Researcher: The target is a bacterial STAS domain-containing protein: MQKYQLPHHLTFNNIKVVYQEVVALIHQGDALEISFDYIDTPNTLCSAFILACIKVSKAHHKKIFFVHVPKGVFVLLEHQDLISVVEGYCS

The starting antibody Fv, numbered sequentially along each chain, is: VH: EVQLVESGGGLVQPDGSLRLSCAVSGYDFYKIRILNWIRQTPGKGLEWVASVDKDGNTYYNPSVKGRITISRDGSKNTFYLQMNSLRAEDTAVYYCAKSFNYPGLSYIHVWGQGTLVTVSS VL: DIQLTQSPSSLSASVGDRVTITCRASKSLYDDGYDDLNWYQQKPGRAPKLLIYAAKYLKSGVPSRFSGSGSGTDFTLTISSLQPEDFATYYCQQSYDYPYTFGQGTKVEIK

Predicted complex (target, then binder):
Amino acid sequence: MQKYQLPHHLTFNNIKVVYQEVVALIHQGDALEISFDYIDTPNTLCSAFILACIKVSKAHHKKIFFVHVPKGVFVLLEHQDLISVVEGYCS
Amino acid sequence: EVQLVESGGGLVQPDGSLRLSCAVSGYDFYKIRILNWIRQTPGKGLEWVASVDKDGNTYYNPSVKGRITISRDGSKNTFYLQMNSLRAEDTAVYYCAKSFNYPGLSYIHVWGQGTLVTVSS
Amino acid sequence: DIQLTQSPSSLSASVGDRVTITCRASKSLYDDGYDDLNWYQQKPGRAPKLLIYAAKYLKSGVPSRFSGSGSGTDFTLTISSLQPEDFATYYCQQSYDYPYTFGQGTKVEIK
Repeated sequence: MQKYQLPHHLTFNNIKVVYQEVVALIHQGDALEISFDYIDTPNTLCSAFILACIKVSKAHHKKIFFVHVPKGVFVLLEHQDLISVVEGYCS
Repeated sequence: EVQLVESGGGLVQPDGSLRLSCAVSGYDFYKIRILNWIRQTPGKGLEWVASVDKDGNTYYNPSVKGRITISRDGSKNTFYLQMNSLRAEDTAVYYCAKSFNYPGLSYIHVWGQGTLVTVSS
Repeated sequence: DIQLTQSPSSLSASVGDRVTITCRASKSLYDDGYDDLNWYQQKPGRAPKLLIYAAKYLKSGVPSRFSGSGSGTDFTLTISSLQPEDFATYYCQQSYDYPYTFGQGTKVEIK
């Protein structure tokens, strides 16, 4: 299983590069684990990023897992009524 | 959207057995993080009975001590509650209910309509 | 086992009143920035419905007149301006430790 470590912040300036790196890894292997260990200030880009990765992984029949997601990201997802979409991809 | 439908309730004699079913629709069965059985009586209110998590681990209220078994069958999109050695105190409306679950953040966000179990001689 | 004690057991109030319901836990429910205490509304003949999770966060679609507060062992559900449709029984519930437990409920009646 391949692993990708997110930076401490997802920002408008870095999100394109982060997403491009993740998509490349999705295409290379059977499964990808994405770690939120370094994320210290969750924001709406975190929830948007998770959803975008799920969409790409499903489109290419790849497995994706998110680990160590901060509780604040789940609060954002619940506010958007998206918990059910995401919960199956988080461990 | 996720729907949970209970069935299998009814009248049963003391010391009898009954199996409740919880059919899942509108959602991927294998993505349910926790499925709960919760019962309600006028005297005791809401009481958690049992849970099964996505890994198949089971958890039981001590009050049902070995008389109740929760199980699941993914090929049928159904969870079960097997109840044995039933007593009058087991008379209740039984709900199946789905939780979102993450360490330190857990809540029941989907409930079924309930099924009545009556234990009467 | 963690006991949850609600106060009052029942109350009557007029439309437009501010209503406050308390829940006291026998053990702190706080963990890493969040309290594992939830609030449910139940109308007669229906299943409970989630209002508030993690002590203070409103479930999507719940009216903003509902709010939750408190931390540790003492929690409060507030209805800022009671409406006729708020006639129901309200339950607190903890998911901190097994066995999960509920408060005994608070019945809110419209005067």

Modeller: All structures and binding outcomes here are computed, not measured.

Researcher: What does heavy-chain F100V + light-chain D31E do?

Modeller: It is predicted to destabilize the complex greatly. In the parent, heavy-chain F100 rests against target F74, I83 and E87, while light-chain D31 forms a salt bridge with target K71. The new design has no reliable pose, and neither mutation can be blamed alone.

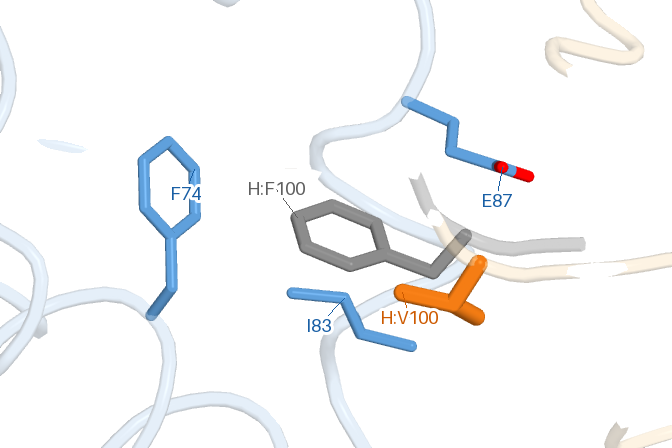
Heavy-chain F100V, with the old side chain gray, the new one orange, and target F74, I83 and E87 blue. These views use one predicted model apiece and draw its polar contacts as dashes; the text counts only contacts that most of the models share.

Researcher: And light-chain Y57M?

Modeller: Strong destabilization is predicted. This CDR-L2 tyrosine lies against target V75. A flexible methionine may be a poor substitute for its flat ring, though the pose is too uncertain to show that.

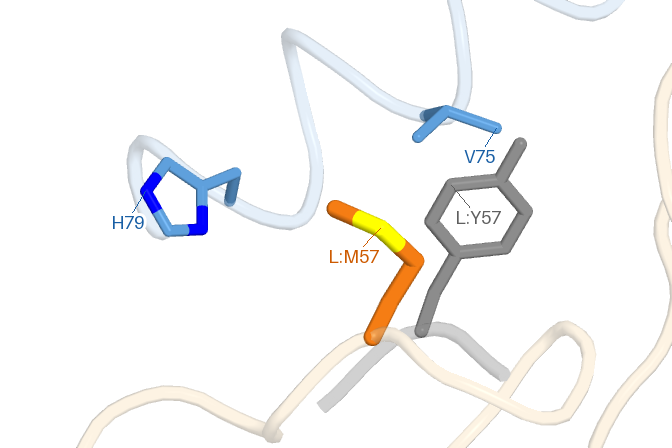
Light-chain Y57M beside target V75 and H79.

Researcher: What about heavy-chain F100Y?

Modeller: Predicted stability is about the same, so the parent stays. Tyrosine keeps target I83 and E87 but loses F74. Nearby, heavy-chain Y102 gains target I83, while heavy-chain Y27 leaves target S84, so gains and losses may cancel.

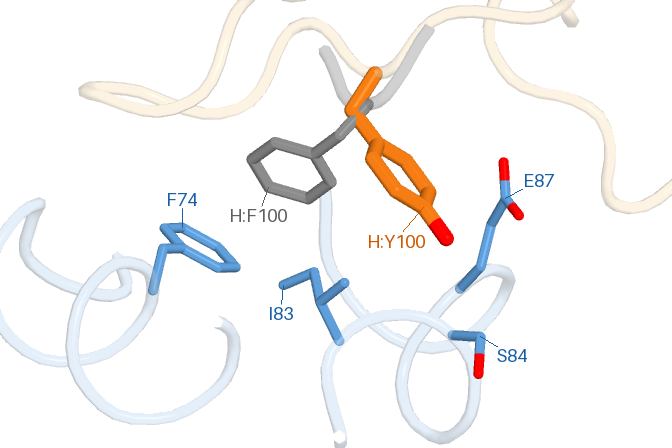
Heavy-chain F100Y with target F74, I83, S84 and E87.

Researcher: And heavy-chain F100L?

Modeller: This is predicted to destabilize the complex severely, leaving no dependable pose. Leucine is still hydrophobic, which suggests that this CDR-H3 position also needs a ring's size and shape.

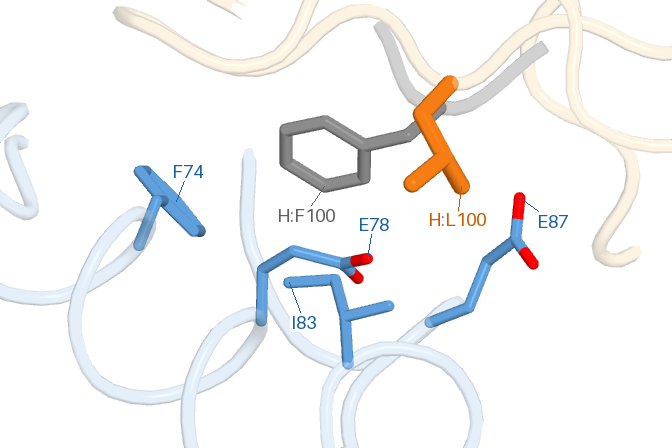
Heavy-chain F100L with target F74, E78, I83 and E87.

Researcher: How does heavy-chain Y27Q fare?

Modeller: It leaves predicted stability essentially unchanged and is not kept. In CDR-H1, glutamine reproduces tyrosine's hydrogen bonds to target E87 and the backbone of S84, so polar reach may matter more here than a ring.

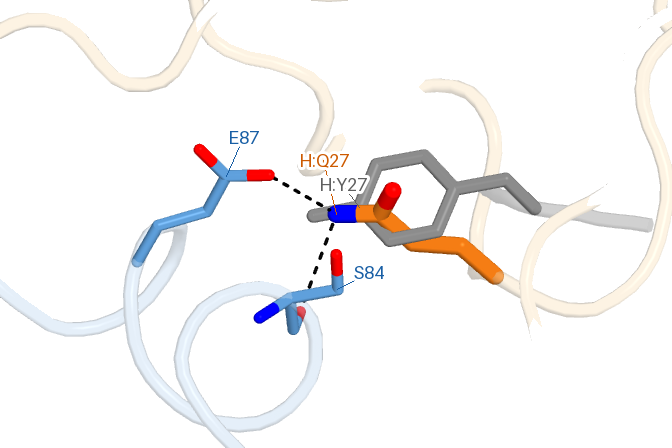
Heavy-chain Y27Q beside target S84 and E87.

Researcher: What about heavy-chain K31N+Y102L with light-chain D32N+Y53R?

Modeller: Together they are predicted to destabilize the complex greatly. Heavy-chain N31 loses the hydrogen bond to target Y89. Heavy-chain L102 loses the one to target V69's backbone and sits against F74, I83 and E87, while heavy-chain F100 loses F74. Light-chain N32 gains a backbone hydrogen bond to target K71, and light-chain R53 a salt bridge with target E78, but these apparently cannot compensate.

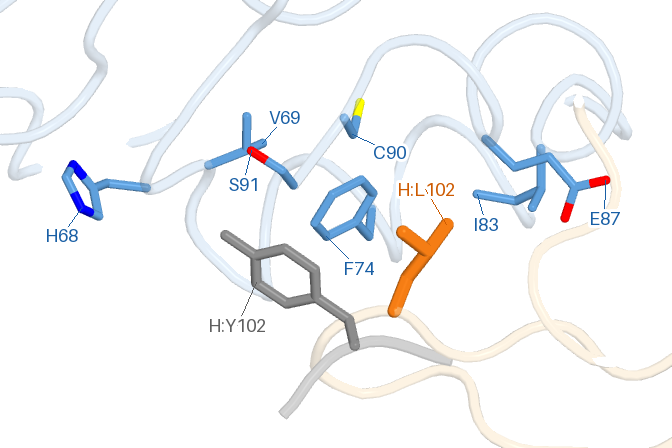
Heavy-chain Y102L among target H68, V69, F74, I83, E87, C90 and S91.

Researcher: And light-chain Y34F?

Modeller: It is predicted to stabilize the complex, and this design becomes the parent. Without its hydroxyl, the CDR-L1 ring gives up a hydrogen bond to target G72's backbone, but keeps K71 and adds V75. Nonpolar contact with this helix seems worth more than that bond.

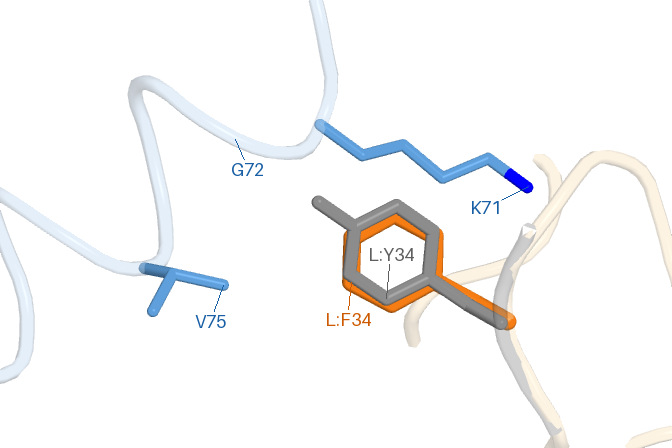
Light-chain Y34F with target K71, G72 and V75.

Researcher: What does heavy-chain F100Y do on this parent?

Modeller: Here it is predicted to destabilize the complex. The ring again loses target F74, and now heavy-chain Y102 and K31 lose their hydrogen bonds to target V69 and Y89, respectively. Accommodating the hydroxyl may disturb the surrounding fit.

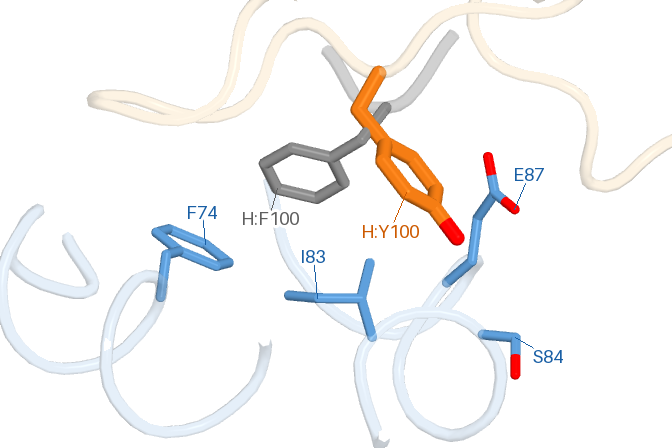
Heavy-chain F100Y beside target F74, I83, S84 and E87.

Researcher: How about heavy-chain Y27M+K98T+G104S with light-chain Y57H?

Modeller: The prediction is a large destabilization, with no trustworthy pose. In the parent, heavy-chain Y27 hydrogen-bonds to target E87 and heavy-chain K98 forms a salt bridge with it, roles their replacements are unlikely to fill. Heavy-chain G104 only grazes target K71, and light-chain Y57 covers target V75. The effects cannot be separated.

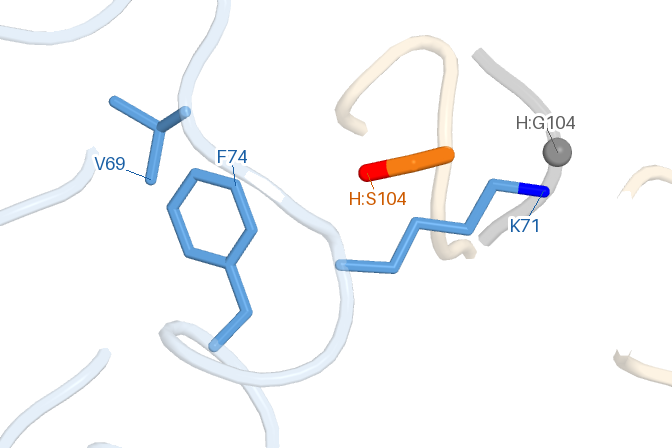
Heavy-chain G104S laid onto the parent's pose, with target V69, K71 and F74.

Researcher: And heavy-chain F100L on this parent?

Modeller: It is again predicted to destabilize the complex strongly. Leucine holds target I83 but loses F74 and E87, as though too small to span the patch.

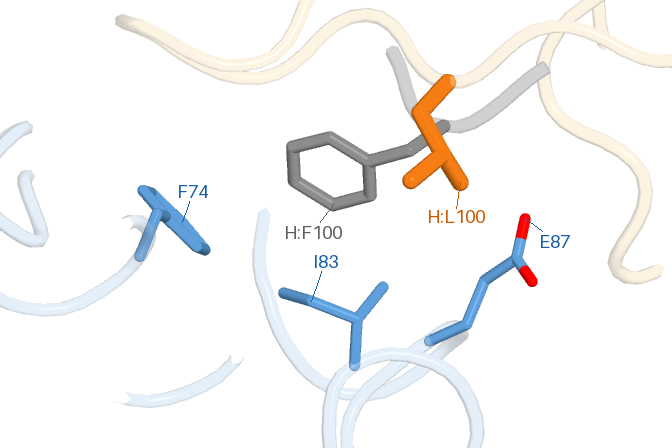
Heavy-chain F100L with target F74, I83 and E87.

Researcher: What about heavy-chain Y27T?

Modeller: Threonine is predicted to destabilize the complex. It only brushes target S84, and the hydrogen bonds to S84 and E87 are gone. Unlike glutamine, it is probably too short to make them.

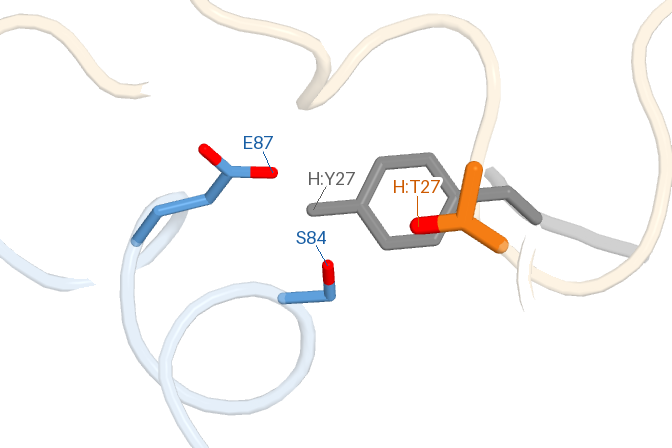
Heavy-chain Y27T beside target S84 and E87.

Researcher: And heavy-chain I32F+R33Q+P103Y with light-chain F34Y?

Modeller: Severe destabilization is predicted, and no clear pose emerges. In the parent, heavy-chain R33 bonds to the target backbone at E87 and C90, heavy-chain I32 has no steady target contact, and heavy-chain P103 hardly reaches target K71. Bulky rings might distort these loops, and light-chain F34Y undoes an earlier gain, but the cause remains unresolved.

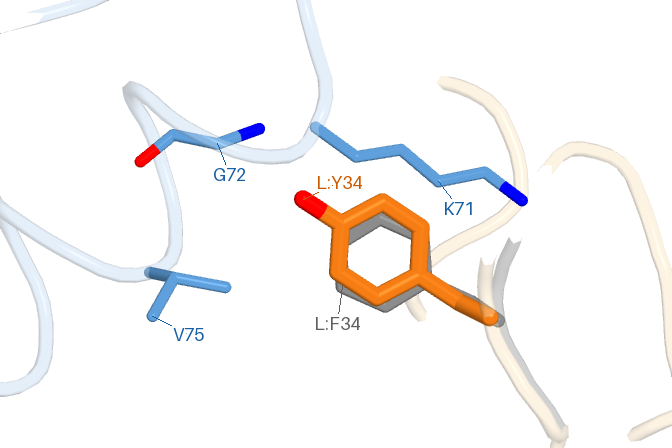
Light-chain F34Y with target K71, G72 and V75.

Researcher: What happens with heavy-chain R33G+P103V and light-chain D31N+Y57T?

Modeller: They are predicted to destabilize the complex greatly. Heavy-chain G33 makes only a backbone hydrogen bond to target E87, and heavy-chain V103 stays marginal. Neutral light-chain N31 loses the salt bridge to target K71, while light-chain T57 scarcely meets target V75. Any of these losses could contribute.

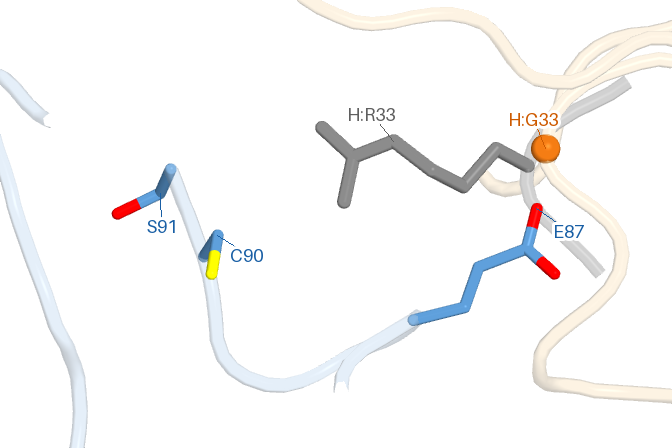
Heavy-chain R33G with target E87, C90 and S91.

Researcher: And heavy-chain R33Q + light-chain S60H?

Modeller: The pair is predicted to stabilize the complex and is carried forward. Heavy-chain Q33 stays against target E87 but loses arginine's bonds to the target backbone. Where serine made only glancing contact, light-chain H60 hydrogen-bonds to target H79's backbone and rests on D81. Heavy-chain Y102 also gains target S91. Neither mutation can be credited alone.

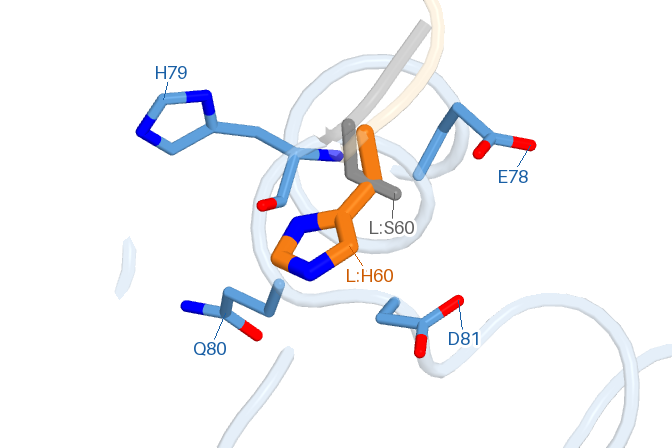
Light-chain S60H with target E78, H79, Q80 and D81.

Researcher: What about heavy-chain Y107F with light-chain Y30D+Y57F+H60S?

Modeller: Stabilization is predicted, making this the parent. Heavy-chain F107 loses the hydrogen bond to target E78, but light-chain Y53 and the restored S60 now bond to that residue. The serine gives up histidine's bond to target H79 yet fits against E78, H79 and D81. Light-chain F57 keeps target V75, and light-chain position 30 has no steady contact before or after. The rearranged bonding around target E78 may explain the gain.

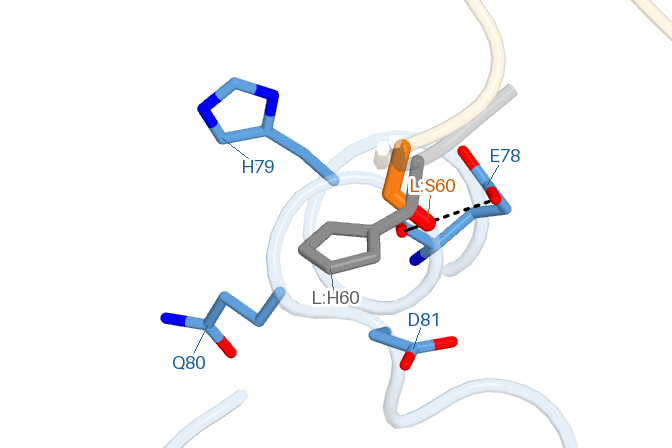
Light-chain H60S with target E78, H79, Q80 and D81.

Researcher: And heavy-chain Y27K+K98H with light-chain F34R+L58F?

Modeller: This is predicted to destabilize the complex sharply, without a reliable pose. It replaces heavy-chain partners of target E87, and puts a positive charge where light-chain F34 meets target K71 and V75. Either could be costly. Light-chain L58 only skims target E78 in the parent.

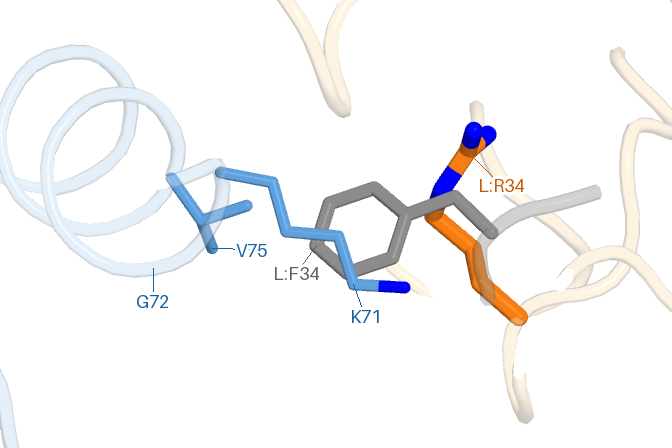
Light-chain F34R with target K71, G72 and V75.

Researcher: Which design is best overall?

Modeller: The one carrying heavy-chain R33Q+Y107F and light-chain Y30D+Y34F+Y57F. Its complex is confidently modelled and predicted to be far more stable than the starting one: VH: EVQLVESGGGLVQPDGSLRLSCAVSGYDFYKIQILNWIRQTPGKGLEWVASVDKDGNTYYNPSVKGRITISRDGSKNTFYLQMNSLRAEDTAVYYCAKSFNYPGLSFIHVWGQGTLVTVSS VL: DIQLTQSPSSLSASVGDRVTITCRASKSLDDDGFDDLNWYQQKPGRAPKLLIYAAKFLKSGVPSRFSGSGSGTDFTLTISSLQPEDFATYYCQQSYDYPYTFGQGTKVEIK

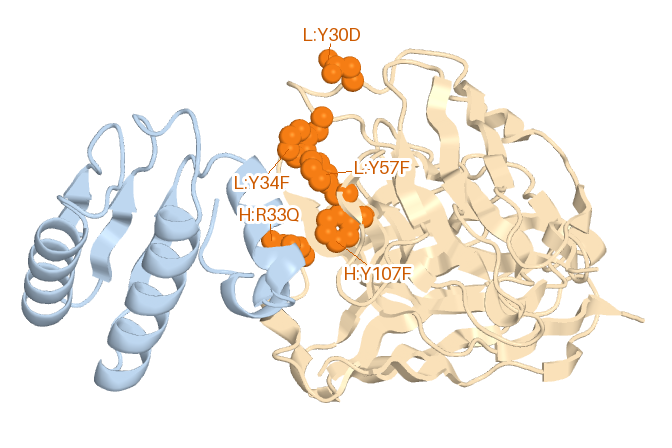
The final complex, with the target pale blue, the binder pale orange and side chains that differ from the start as orange spheres.

Researcher: What does this target want from a binder?

Modeller: The predictions favor aromatic rings on its nonpolar surfaces: phenylalanine at heavy-chain 100 against target F74 and I83, with heavy-chain Y102 alongside, and phenylalanine at light-chain 34 plus phenylalanine or tyrosine at light-chain 57 against target V75.

They also favor polar partners for its charges. Target E87 takes heavy-chain K98 and a long hydrogen-bonding side chain, tyrosine or glutamine, at heavy-chain 27. Target E78 takes light-chain Y53, K59 and S60, and target K71 takes light-chain D31 and D32. Apart from heavy-chain 27, these polar preferences rest on contacts and combined mutations, as does the case for heavy-chain Y102.

The clearest things to avoid, by these predictions, are leucine at heavy-chain 100, methionine at light-chain 57 and a short side chain like threonine at heavy-chain 27. A ring hydroxyl is disfavored at light-chain 34 and at best neutral at heavy-chain 100.